Redesigning a minibinder against a bacterial acyl-CoA thioesterase

The target is acyl-CoA thioesterase, from bacteria, and the binder is a 77-residue minibinder.

Target sequence: MTGARSDGEPTISESRVRVRYAETDQMGVVYHSNYFIWFEVGRVELLRQLGFSYREMEREDGCYIAVVNARCRYKAPARYDDEIVIRTHLKNVRESVVRFKYQAVRVSDRTLLAEAETTHVVTDENLNRRLIPEKYMRAFREAVGRVGPGL

Starting binder sequence: QEYVNFPEAILQSDDEDEALDILKLGTITEKLGVVMTKEEFLEFREVMREFKRKNGIATPTYEQVKALFEEFRRERQ

Structure prediction before any mutation:
Amino acid sequence: MTGARSDGEPTISESRVRVRYAETDQMGVVYHSNYFIWFEVGRVELLRQLGFSYREMEREDGCYIAVVNARCRYKAPARYDDEIVIRTHLKNVRESVVRFKYQAVRVSDRTLLAEAETTHVVTDENLNRRLIPEKYMRAFREAVGRVGPGL
Amino acid sequence: QEYVNFPEAILQSDDEDEALDILKLGTITEKLGVVMTKEEFLEFREVMREFKRKNGIATPTYEQVKALFEEFRRERQ
């Protein structure tokens, strides 16, 4: 049983993926765009760990999460059949904006392959900005924790 | 002929409010079955920026973007 965090550490979700041949170029190196597919896996799993799904948020609260920015810094190539852990956490949350951070790490040698950040705005079904409902906001604030002053 | 790629344009924006405006425009053009050239997109983006400044708002609503776009199209017919 994972206890409640009492000292402000962020909630981190870890997702495992294994690089498929279709995700690589002719030399067996992963196309950079596939990282964002993996980051989405991590983001979805983090939200489920917090007790939510995108479908339920949309259906029950009319609450949509739209990606409005994405950045990734690539540090080393990933190759066919590598096993990769995607570490995902909430960087911060405010009013209508949620930011996630990701690290992609190769399991075999613990090499950091990439670091990324996505920014999302919470909207209604017509893409008009709305406030994050309080029930989600409480869980998000707890999941952010108190990360040190540095980025 | 170069056409705007809305997913790319949204993700390249550093301003969350403008990213939402572009997302609304992409949805509107898709529903209307309209494609935009990159030149038309850049011109309309300035229309949206001016609208926001004149009205003192951070981001227009979906209906405001739709009305602006419909007027933009009429002026260029």
């Amino acid at each position: 049983m994972t206890g409640a965090r009492s000292d402000g550490e962020p909630t981190i979700s870890e997702s495992r993926v294994r690089v498929r041949y279709a995700e690589t170029d002719q030399m067996g190196v992963v196309y950079h765009s596939n990282y964002f597919i993996w980051f989405e896996v991590g983001r979805v799993e983090l939200l489920r760990q917090l007790g939510f799904s995108y479908r339920e948020m949309e259906r029950e609260d009319g609450c949509y999460i739209a990606v409005v920015n994405a950045r990734c810094r690539y540090k080393a190539p990933a190759r066919y059949d590598d096993e990769i852990v995607i570490r995902t956490h909430l960087k911060n949350v405010r009013e209508s904006v949620v930011r996630f951070k990701y690290q992609a790490v190769r399991v075999s040698d613990r090499t950091l392959l990439a670091e990324a950040e996505t920014t999302h705005v919470v909207t209604d079904e017509n893409l008009n900005r709305r406030l994050i409902p309080e029930k989600y906001m409480r869980a998000f604030r707890e999941a952010v924790g108190r990360v040190g002053p540095g980025l | 002929q170069e056409y705007v790629n809305f997913p790319e344009a949204i993700l390249q924006s550093d301003d969350e409010d403008e990213a939402l405006d572009i997302l609304k425009l992409g949805t509107i053009t898709e529903k209307l079955g309209v494609v935009m050239t990159k030149e038309e997109f850049l011109e309309f983006r300035e229309v949206m920026r001016e609208f926001k400044r004149k009205n003192g708002i951070a981001t227009p609503t979906y209906e405001q973007v739709k009305a602006l776009f419909e007027e933009f199209r009429r002026e260029r017919q």

Every structure and every outcome described here is a computed prediction; nothing has been measured.

The first variant, with the starting design as the template, carries asparagine in place of Glu16, phenylalanine in place of Leu20 and histidine in place of Tyr62. It ranks lower, and the template stands. In the template, Glu16 and Leu20 sit on the binder's second helix. Glu16 lies against the target's Val68, Thr119 and Val121 and forms a salt bridge with its Arg99, while Leu20 fits among Val68, Val121 and Thr123. Tyr62, on the fourth helix, rests on the target's Asn126, and its backbone hydrogen-bonds to Asn128. The variant has no trustworthy modelled placement, so its new contacts are unknown. Asparagine has no charge to offer Arg99, which may contribute, but the three replacements cannot be separated.

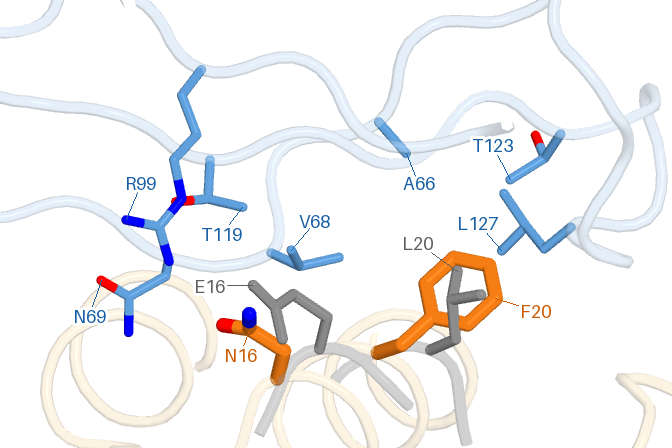
Phenylalanine in place of Leu20 and asparagine in place of Glu16 (old side chains gray, new ones orange), near target residues Val68, Arg99, Thr119 and Thr123 in blue. Dashes in these pictures mark polar contacts in a single prediction; the description keeps to bonds found in a majority of the models.

The next variant has a single replacement, glutamate in place of Leu23. It is less likely to bind, by the model, and the template is kept. Leu23 is on the second helix, where it packs against the target's Leu127. Glutamate puts a negative charge beside that greasy side chain, a plausible reason for the loss, although the model gives no dependable pose to confirm it.

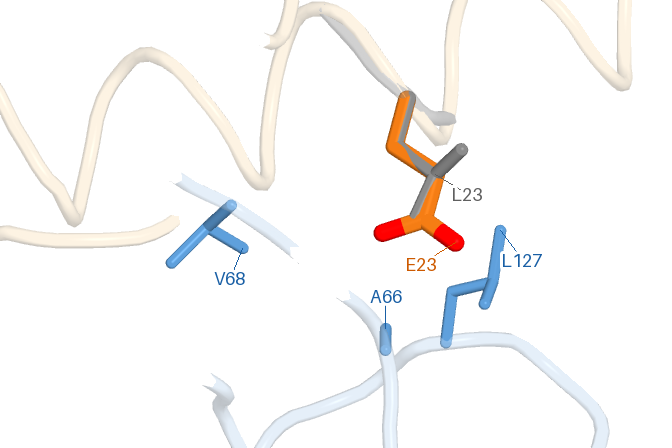
Glutamate in place of Leu23, laid onto the earlier design's pose, with target residues Ala66, Val68 and Leu127.

Three replacements come together in the following variant: valine in place of Leu20, tyrosine in place of Lys24 and phenylalanine in place of Tyr62. The set is predicted to be damaging, so the template does not change. Lys24, one helical turn beyond Leu20, lies along the target's Leu127. Valine is smaller than leucine and could fill less of the space near Val68, Val121 and Thr123. That is only one possible contribution, since the variant's interface is not reliably modelled and its replacements are not tested apart.

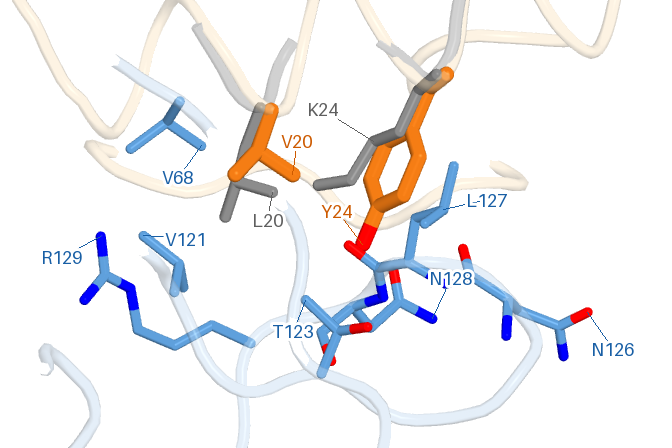
Valine in place of Leu20 and tyrosine in place of Lys24, laid onto the earlier design's pose, with target residues Val68, Val121, Thr123 and Leu127.

Another variant combines glutamine in place of Ala19, methionine in place of Leu20 and tyrosine in place of Lys24. It ranks lower than the template, which carries on as before. Ala19 is a small residue on the second helix, set against the target's Val68. Glutamine is larger and polar, so it may suit that contact poorly, but the other two replacements could matter as much. Again the model offers no firm picture of the new interface.

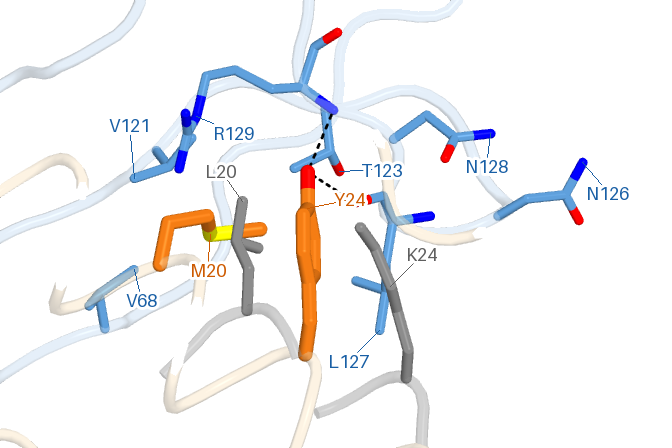
Methionine in place of Leu20 and tyrosine in place of Lys24, with target residues Val68, Val121, Thr123 and Leu127.

Now a loop position just ahead of the fourth helix: glutamate in place of Thr59. This replacement is predicted to be tolerated, ranking about level with the template, and it is not carried forward. Thr59 has no steady contact with the target, whereas Glu59 packs against the target's Arg129 and forms a salt bridge with it, as opposite charges can. In the same model, Leu23 loses its packing on Leu127, which may offset the new contact.

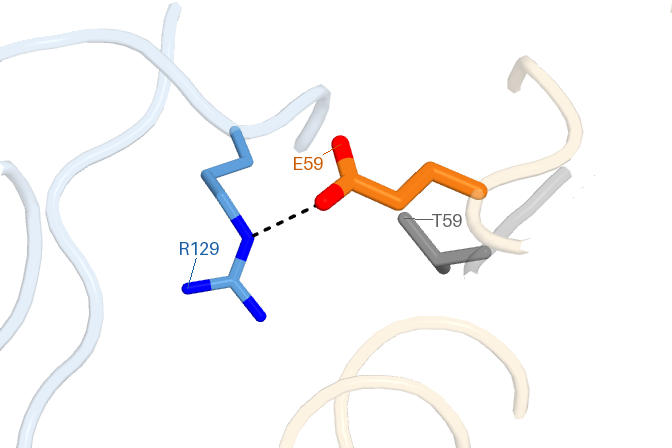
Glutamate in place of Thr59, with target residue Arg129.

The same glutamate in place of Thr59 returns in a variant that also has isoleucine in place of Leu11 and alanine in place of Thr27. This combination is predicted to be advantageous, and it becomes the template. On the first helix, Leu11 packs on the target's Asn69 and Ala70; Ile11 keeps only the Ala70 contact. Residue 27, on the second helix, grazes Leu127 before and after. Glu59 again pairs with Arg129, and Lys24 gains packing on Asn128. Because Glu59 alone leaves the ranking about level, the gain probably depends on the combination or on the other two replacements, which are not separated.

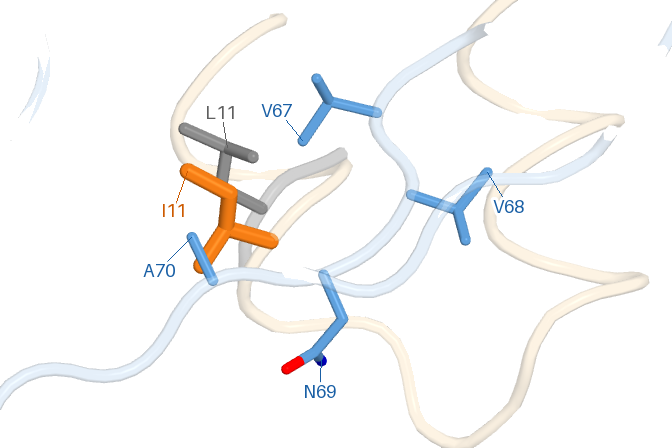
Isoleucine in place of Leu11, with target residues Val67, Val68, Asn69 and Ala70.

On this new template, one variant has tyrosine in place of Ser13 and glutamate in place of Ala27. It is computed to be unfavorable, and both positions revert. Ser13, in the loop after the first helix, only brushes the target's Val68 and Asn69, while Ala27 lightly touches Leu127. Tyrosine is far bulkier than serine and might crowd its surroundings, but the unreliable pose leaves this open, as well as any share owed to Glu27.

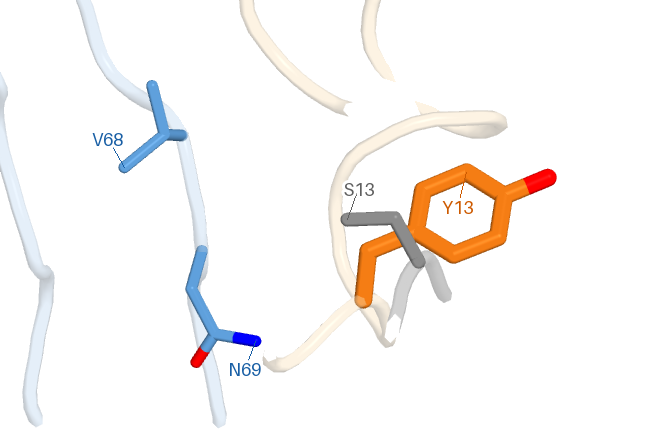
Tyrosine in place of Ser13, with target residues Val68 and Asn69.

Glutamine in place of Ala19 and glutamine in place of Glu59 make up the next variant. It ranks far lower, and the template holds. Ala19 sits against the target's Val68, and Glu59 has its salt bridge with Arg129. Glutamine at 59 is close to glutamate in size but carries no charge, so it cannot keep that salt bridge. How much of the large drop this explains is unclear, because residue 19 changes too and the new contacts cannot be trusted.

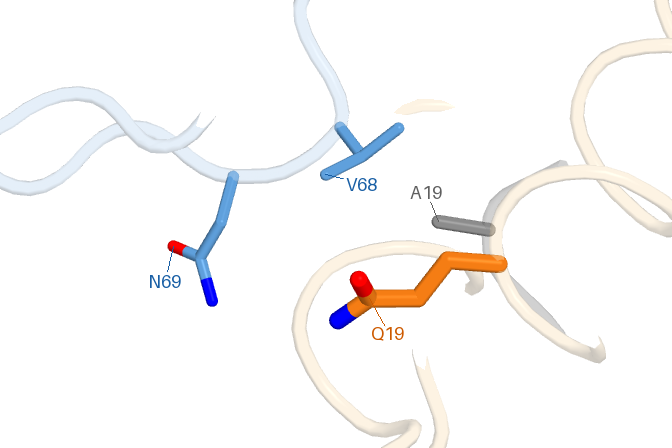
Glutamine in place of Ala19, with target residues Val68 and Asn69.

Leucine in place of Lys24 is tested by itself. By the model, the variant is much less likely to bind, so lysine stays in the template. The Lys24 side chain hydrogen-bonds to the backbone of the target's Leu127 and packs on Leu127 and Asn128. Leucine can still be greasy but cannot form that hydrogen bond, a likely part of the loss. No confident placement of Leu24 is available.

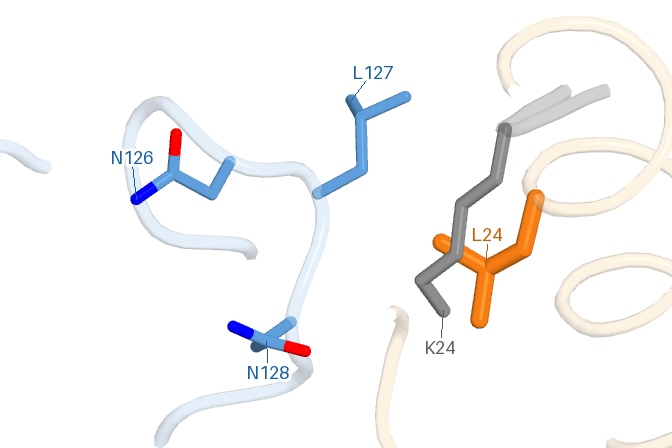
Leucine in place of Lys24, with target residues Asn126, Leu127 and Asn128.

Next come glutamine in place of Glu16, glutamate in place of Asp17 and valine in place of Glu59. Together they are predicted to be strongly damaging, and none is kept. In the template these three acids form salt bridges with target arginines: Glu16 with Arg99, and both Asp17 and Glu59 with Arg129. Two of the replacements remove a negative charge, which may weaken the match to those arginines. The variant's own contacts are not resolved, and no single replacement can be blamed.

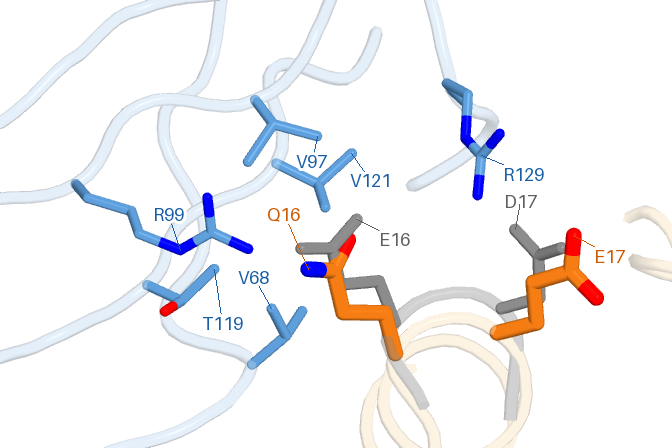
Glutamine in place of Glu16 and glutamate in place of Asp17, with target residues Val68, Arg99, Thr119 and Arg129.

Glutamate in place of Leu23 appears again, this time on the improved template. It ranks far lower, and Leu23 remains. The template's Leu23 still packs on the target's Leu127, and a charged side chain is again a poor match for a greasy neighbor. The pose is uncertain, but the single replacement has now been unfavorable on two backgrounds.

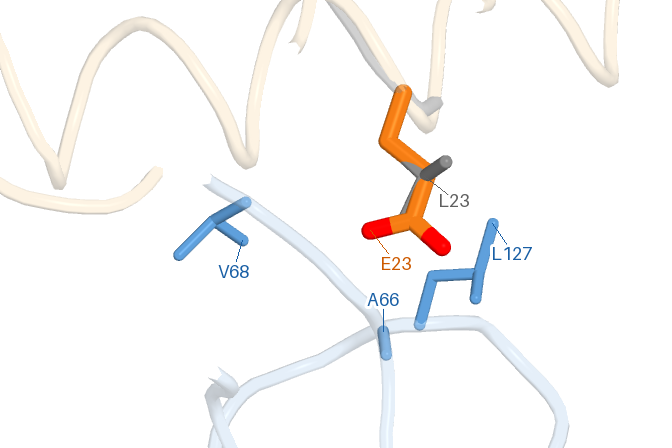
Glutamate in place of Leu23 on the newer template, laid onto the earlier design's pose, with target residues Ala66, Val68 and Leu127.

A further variant holds asparagine in place of Glu16, aspartate in place of Glu59 and glutamate in place of Tyr62. It is computed to be unfavorable, and the template is retained. Aspartate keeps the negative charge at 59 but is shorter, while Asn16 loses the charge that pairs with Arg99. Glu62 gives up the aromatic ring that packs on Asn126, perhaps at some cost. The model does not show where the new side chains settle, so the three effects stay entangled.

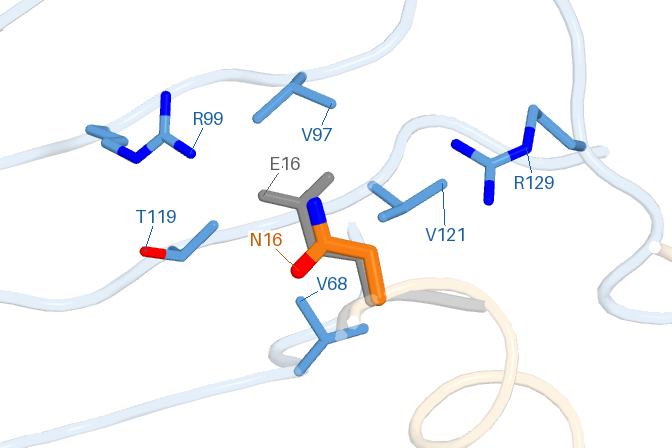
Asparagine in place of Glu16, with target residues Val68, Arg99, Thr119 and Arg129.

The following pair is valine in place of Ile10 and leucine in place of Thr61. It ranks higher and becomes the new template. Residue 10, on the first helix, packs on the target's Val68 as either isoleucine or valine. In the loop before the fourth helix, Thr61 merely grazes Asn128, whereas Leu61 packs on it. Leucine's larger side chain plausibly accounts for that added contact. Glu16 also gains salt bridges with the target's Arg94 and Arg129. Which replacement matters more is not shown.

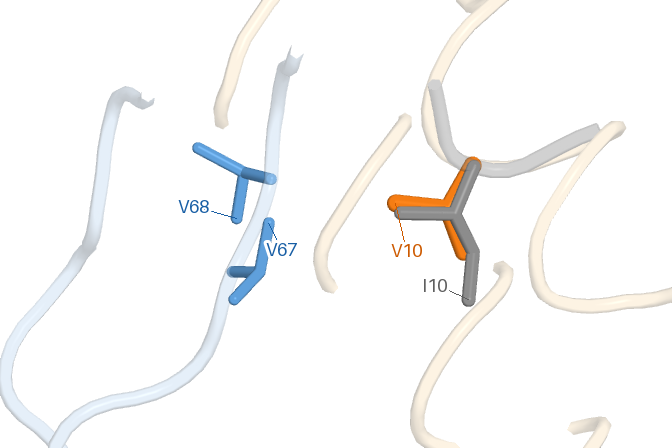
Valine in place of Ile10, with target residues Val67 and Val68.

On that template, one variant takes valine in place of Leu20, valine in place of Leu61 and histidine in place of Tyr62. It ranks far lower and is dropped. Here the interface is modelled well enough to read. Val20 keeps the contact with the target's Val121 but loses the one with Arg129, as a smaller side chain might. Val61 still packs on Asn128, and His62 keeps both the Asn126 packing and the backbone hydrogen bond to Asn128. Lys24 gains a hydrogen bond to Asn128, and Glu16 loses its salt bridge with Arg129. These modest shifts do not fully explain so large a drop.

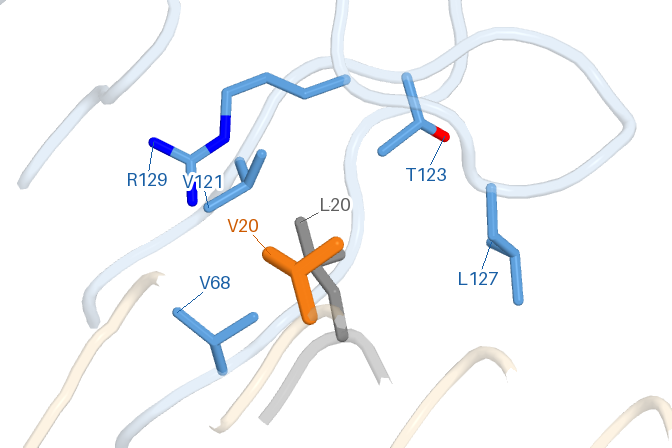
Valine in place of Leu20, with target residues Val68, Val121, Thr123 and Arg129.

Threonine in place of Ala19, glutamate in place of Leu20 and proline in place of Glu59 form another variant. The set is predicted to be severely damaging, and the template is unchanged. Leu20 packs on the target's Val121 and Arg129, and Glu59 both pairs with Arg129 and hydrogen-bonds to its backbone. Proline has neither the charge nor the side-chain polarity for those contacts. The other two replacements may contribute, and the resulting pose is unreliable.

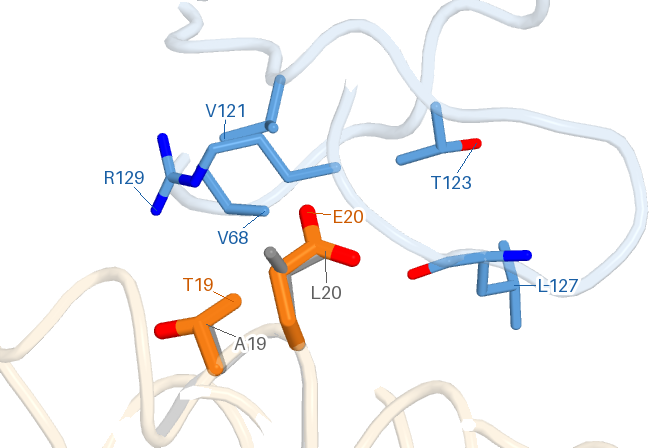
Glutamate in place of Leu20 and threonine in place of Ala19, laid onto the earlier design's pose, with target residues Val68, Val121, Thr123 and Arg129.

Valine in place of Tyr62 stands alone in its variant. It ranks far lower, so tyrosine stays. Tyr62 packs on the target's Asn126, and its backbone hydrogen-bonds to Asn128. Valine is smaller and lacks the aromatic ring, so it probably covers less of Asn126, though the model gives no confident view of the altered interface.

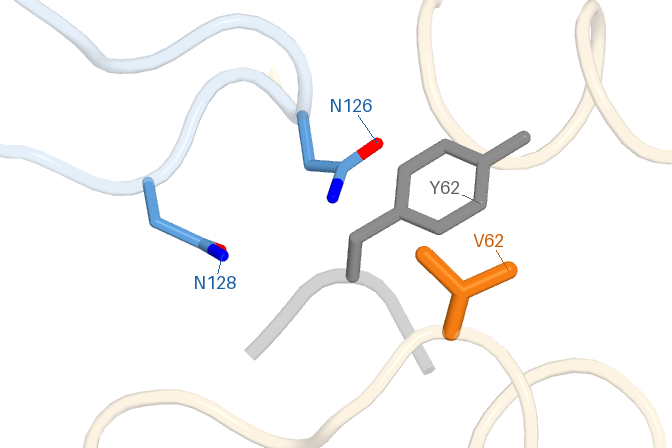
Valine in place of Tyr62, laid onto the earlier design's pose, with target residues Asn126 and Asn128.

Leucine in place of Lys66, further along the fourth helix, is also a lone replacement. It is predicted to be tolerated, with essentially no change in rank, and is not carried forward. Neither side chain has a steady contact with the target, which fits the flat result. Elsewhere, Glu16 loses its salt bridge with Arg129 without a visible penalty.

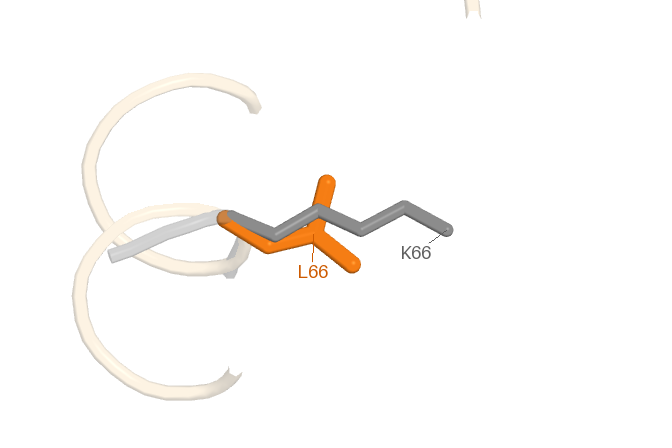
Leucine in place of Lys66, with no target residue close enough to be drawn.

Alanine in place of Asp17 is another single replacement. It is computed to be favorable, and the variant becomes the template. Asp17 forms a salt bridge with the target's Arg129; Ala17 makes no steady contact. The contacts alone do not explain why losing a salt bridge helps, but they suggest that this one is dispensable, perhaps because Glu59 also pairs with Arg129.

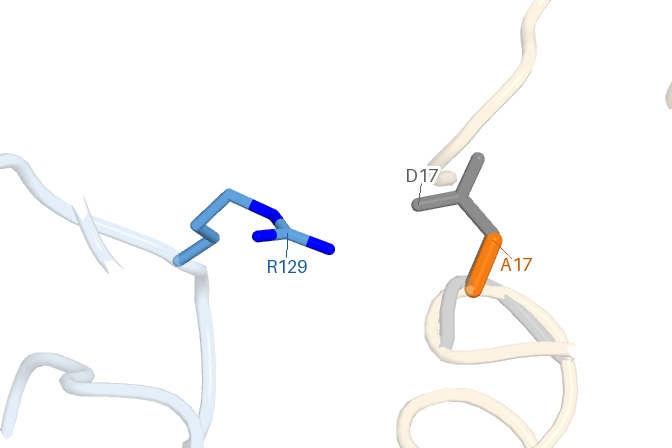
Alanine in place of Asp17, with target residue Arg129.

The next variant brings lysine in place of Glu30, leucine in place of Pro60 and aspartate in place of Glu63. It ranks higher and replaces the template. Residues 30 and 63 have no steady contact with the target before or after, and residue 60 only skims Asn128 in both forms. The changes in contact lie elsewhere: Glu16 and Leu20 gain packing on Val68, and the Lys24 side chain gains a hydrogen bond to the backbone of Leu127, while Glu16 loses its salt bridge with Arg129. Any effect of the replacements is therefore probably indirect, and their shares are unknown.

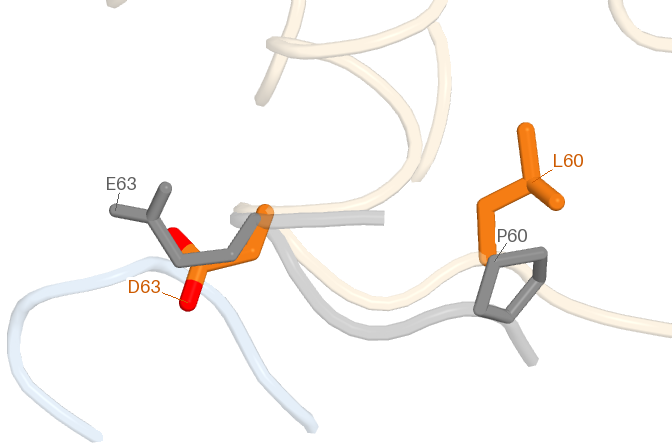
Leucine in place of Pro60 and aspartate in place of Glu63, with no target residue close enough to be drawn.

This variant is the best design overall. It ranks far higher than the starting design, and its interface is predicted with confidence.

Final binder sequence: QEYVNFPEAVIQSDDEAEALDILKLGAITKKLGVVMTKEEFLEFREVMREFKRKNGIAELLYDQVKALFEEFRRERQ

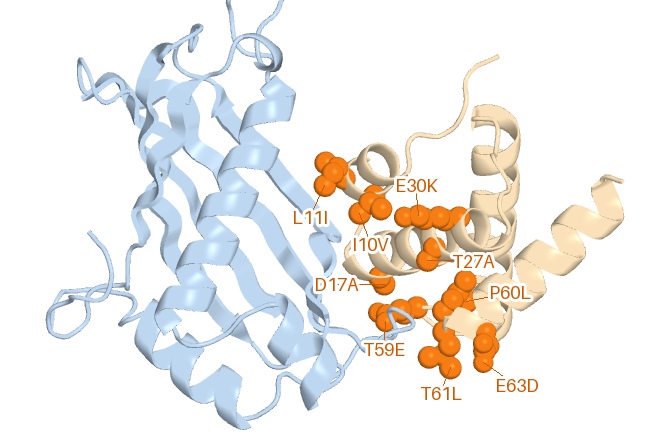
The whole final complex, with the target in pale blue, the binder in pale orange and the side chains that differ from the start as orange spheres.

The predictions favor a binder that matches two neighboring surfaces of this target: a largely greasy patch around Val68, Ala70 and Val121, and the loop from Asn126 to Arg129.

For the patch, they favor compact, greasy side chains: valine at 10, isoleucine at 11, alanine at 19 and leucine at 20. The first two arrive in combinations that rank higher. Every tested alternative at 19 and 20 sits in a combination that ranks lower, so the preference there is consistent but not isolated. Glutamate at 16 also lies against Val68. Its uncharged alternatives appear only in lower-ranking combinations, yet its salt bridges come and go, so its charge may not be the deciding feature.

For the loop, the clearest evidence comes from single replacements. Lysine at 24 is favored over leucine, which cannot supply a side-chain hydrogen bond to the backbone of Leu127. Tyrosine at 62 is favored over the smaller valine. Leucine at 23 is favored over glutamate on both templates tested, although the final model no longer shows it in firm contact. Leucine at 61 adds packing on Asn128, but its benefit is not separated from that of valine at 10.

Arg129 favors a negative partner at 59, with some doubt: glutamate alone is neutral there, and its later replacements all lose rank in company with others. More acid is not automatically better, since alanine outranks aspartate at 17. The predictions therefore advise against placing charge at 23, trimming the side chain at 62 or giving up the lysine at 24, and against counting salt bridges as a guide to rank.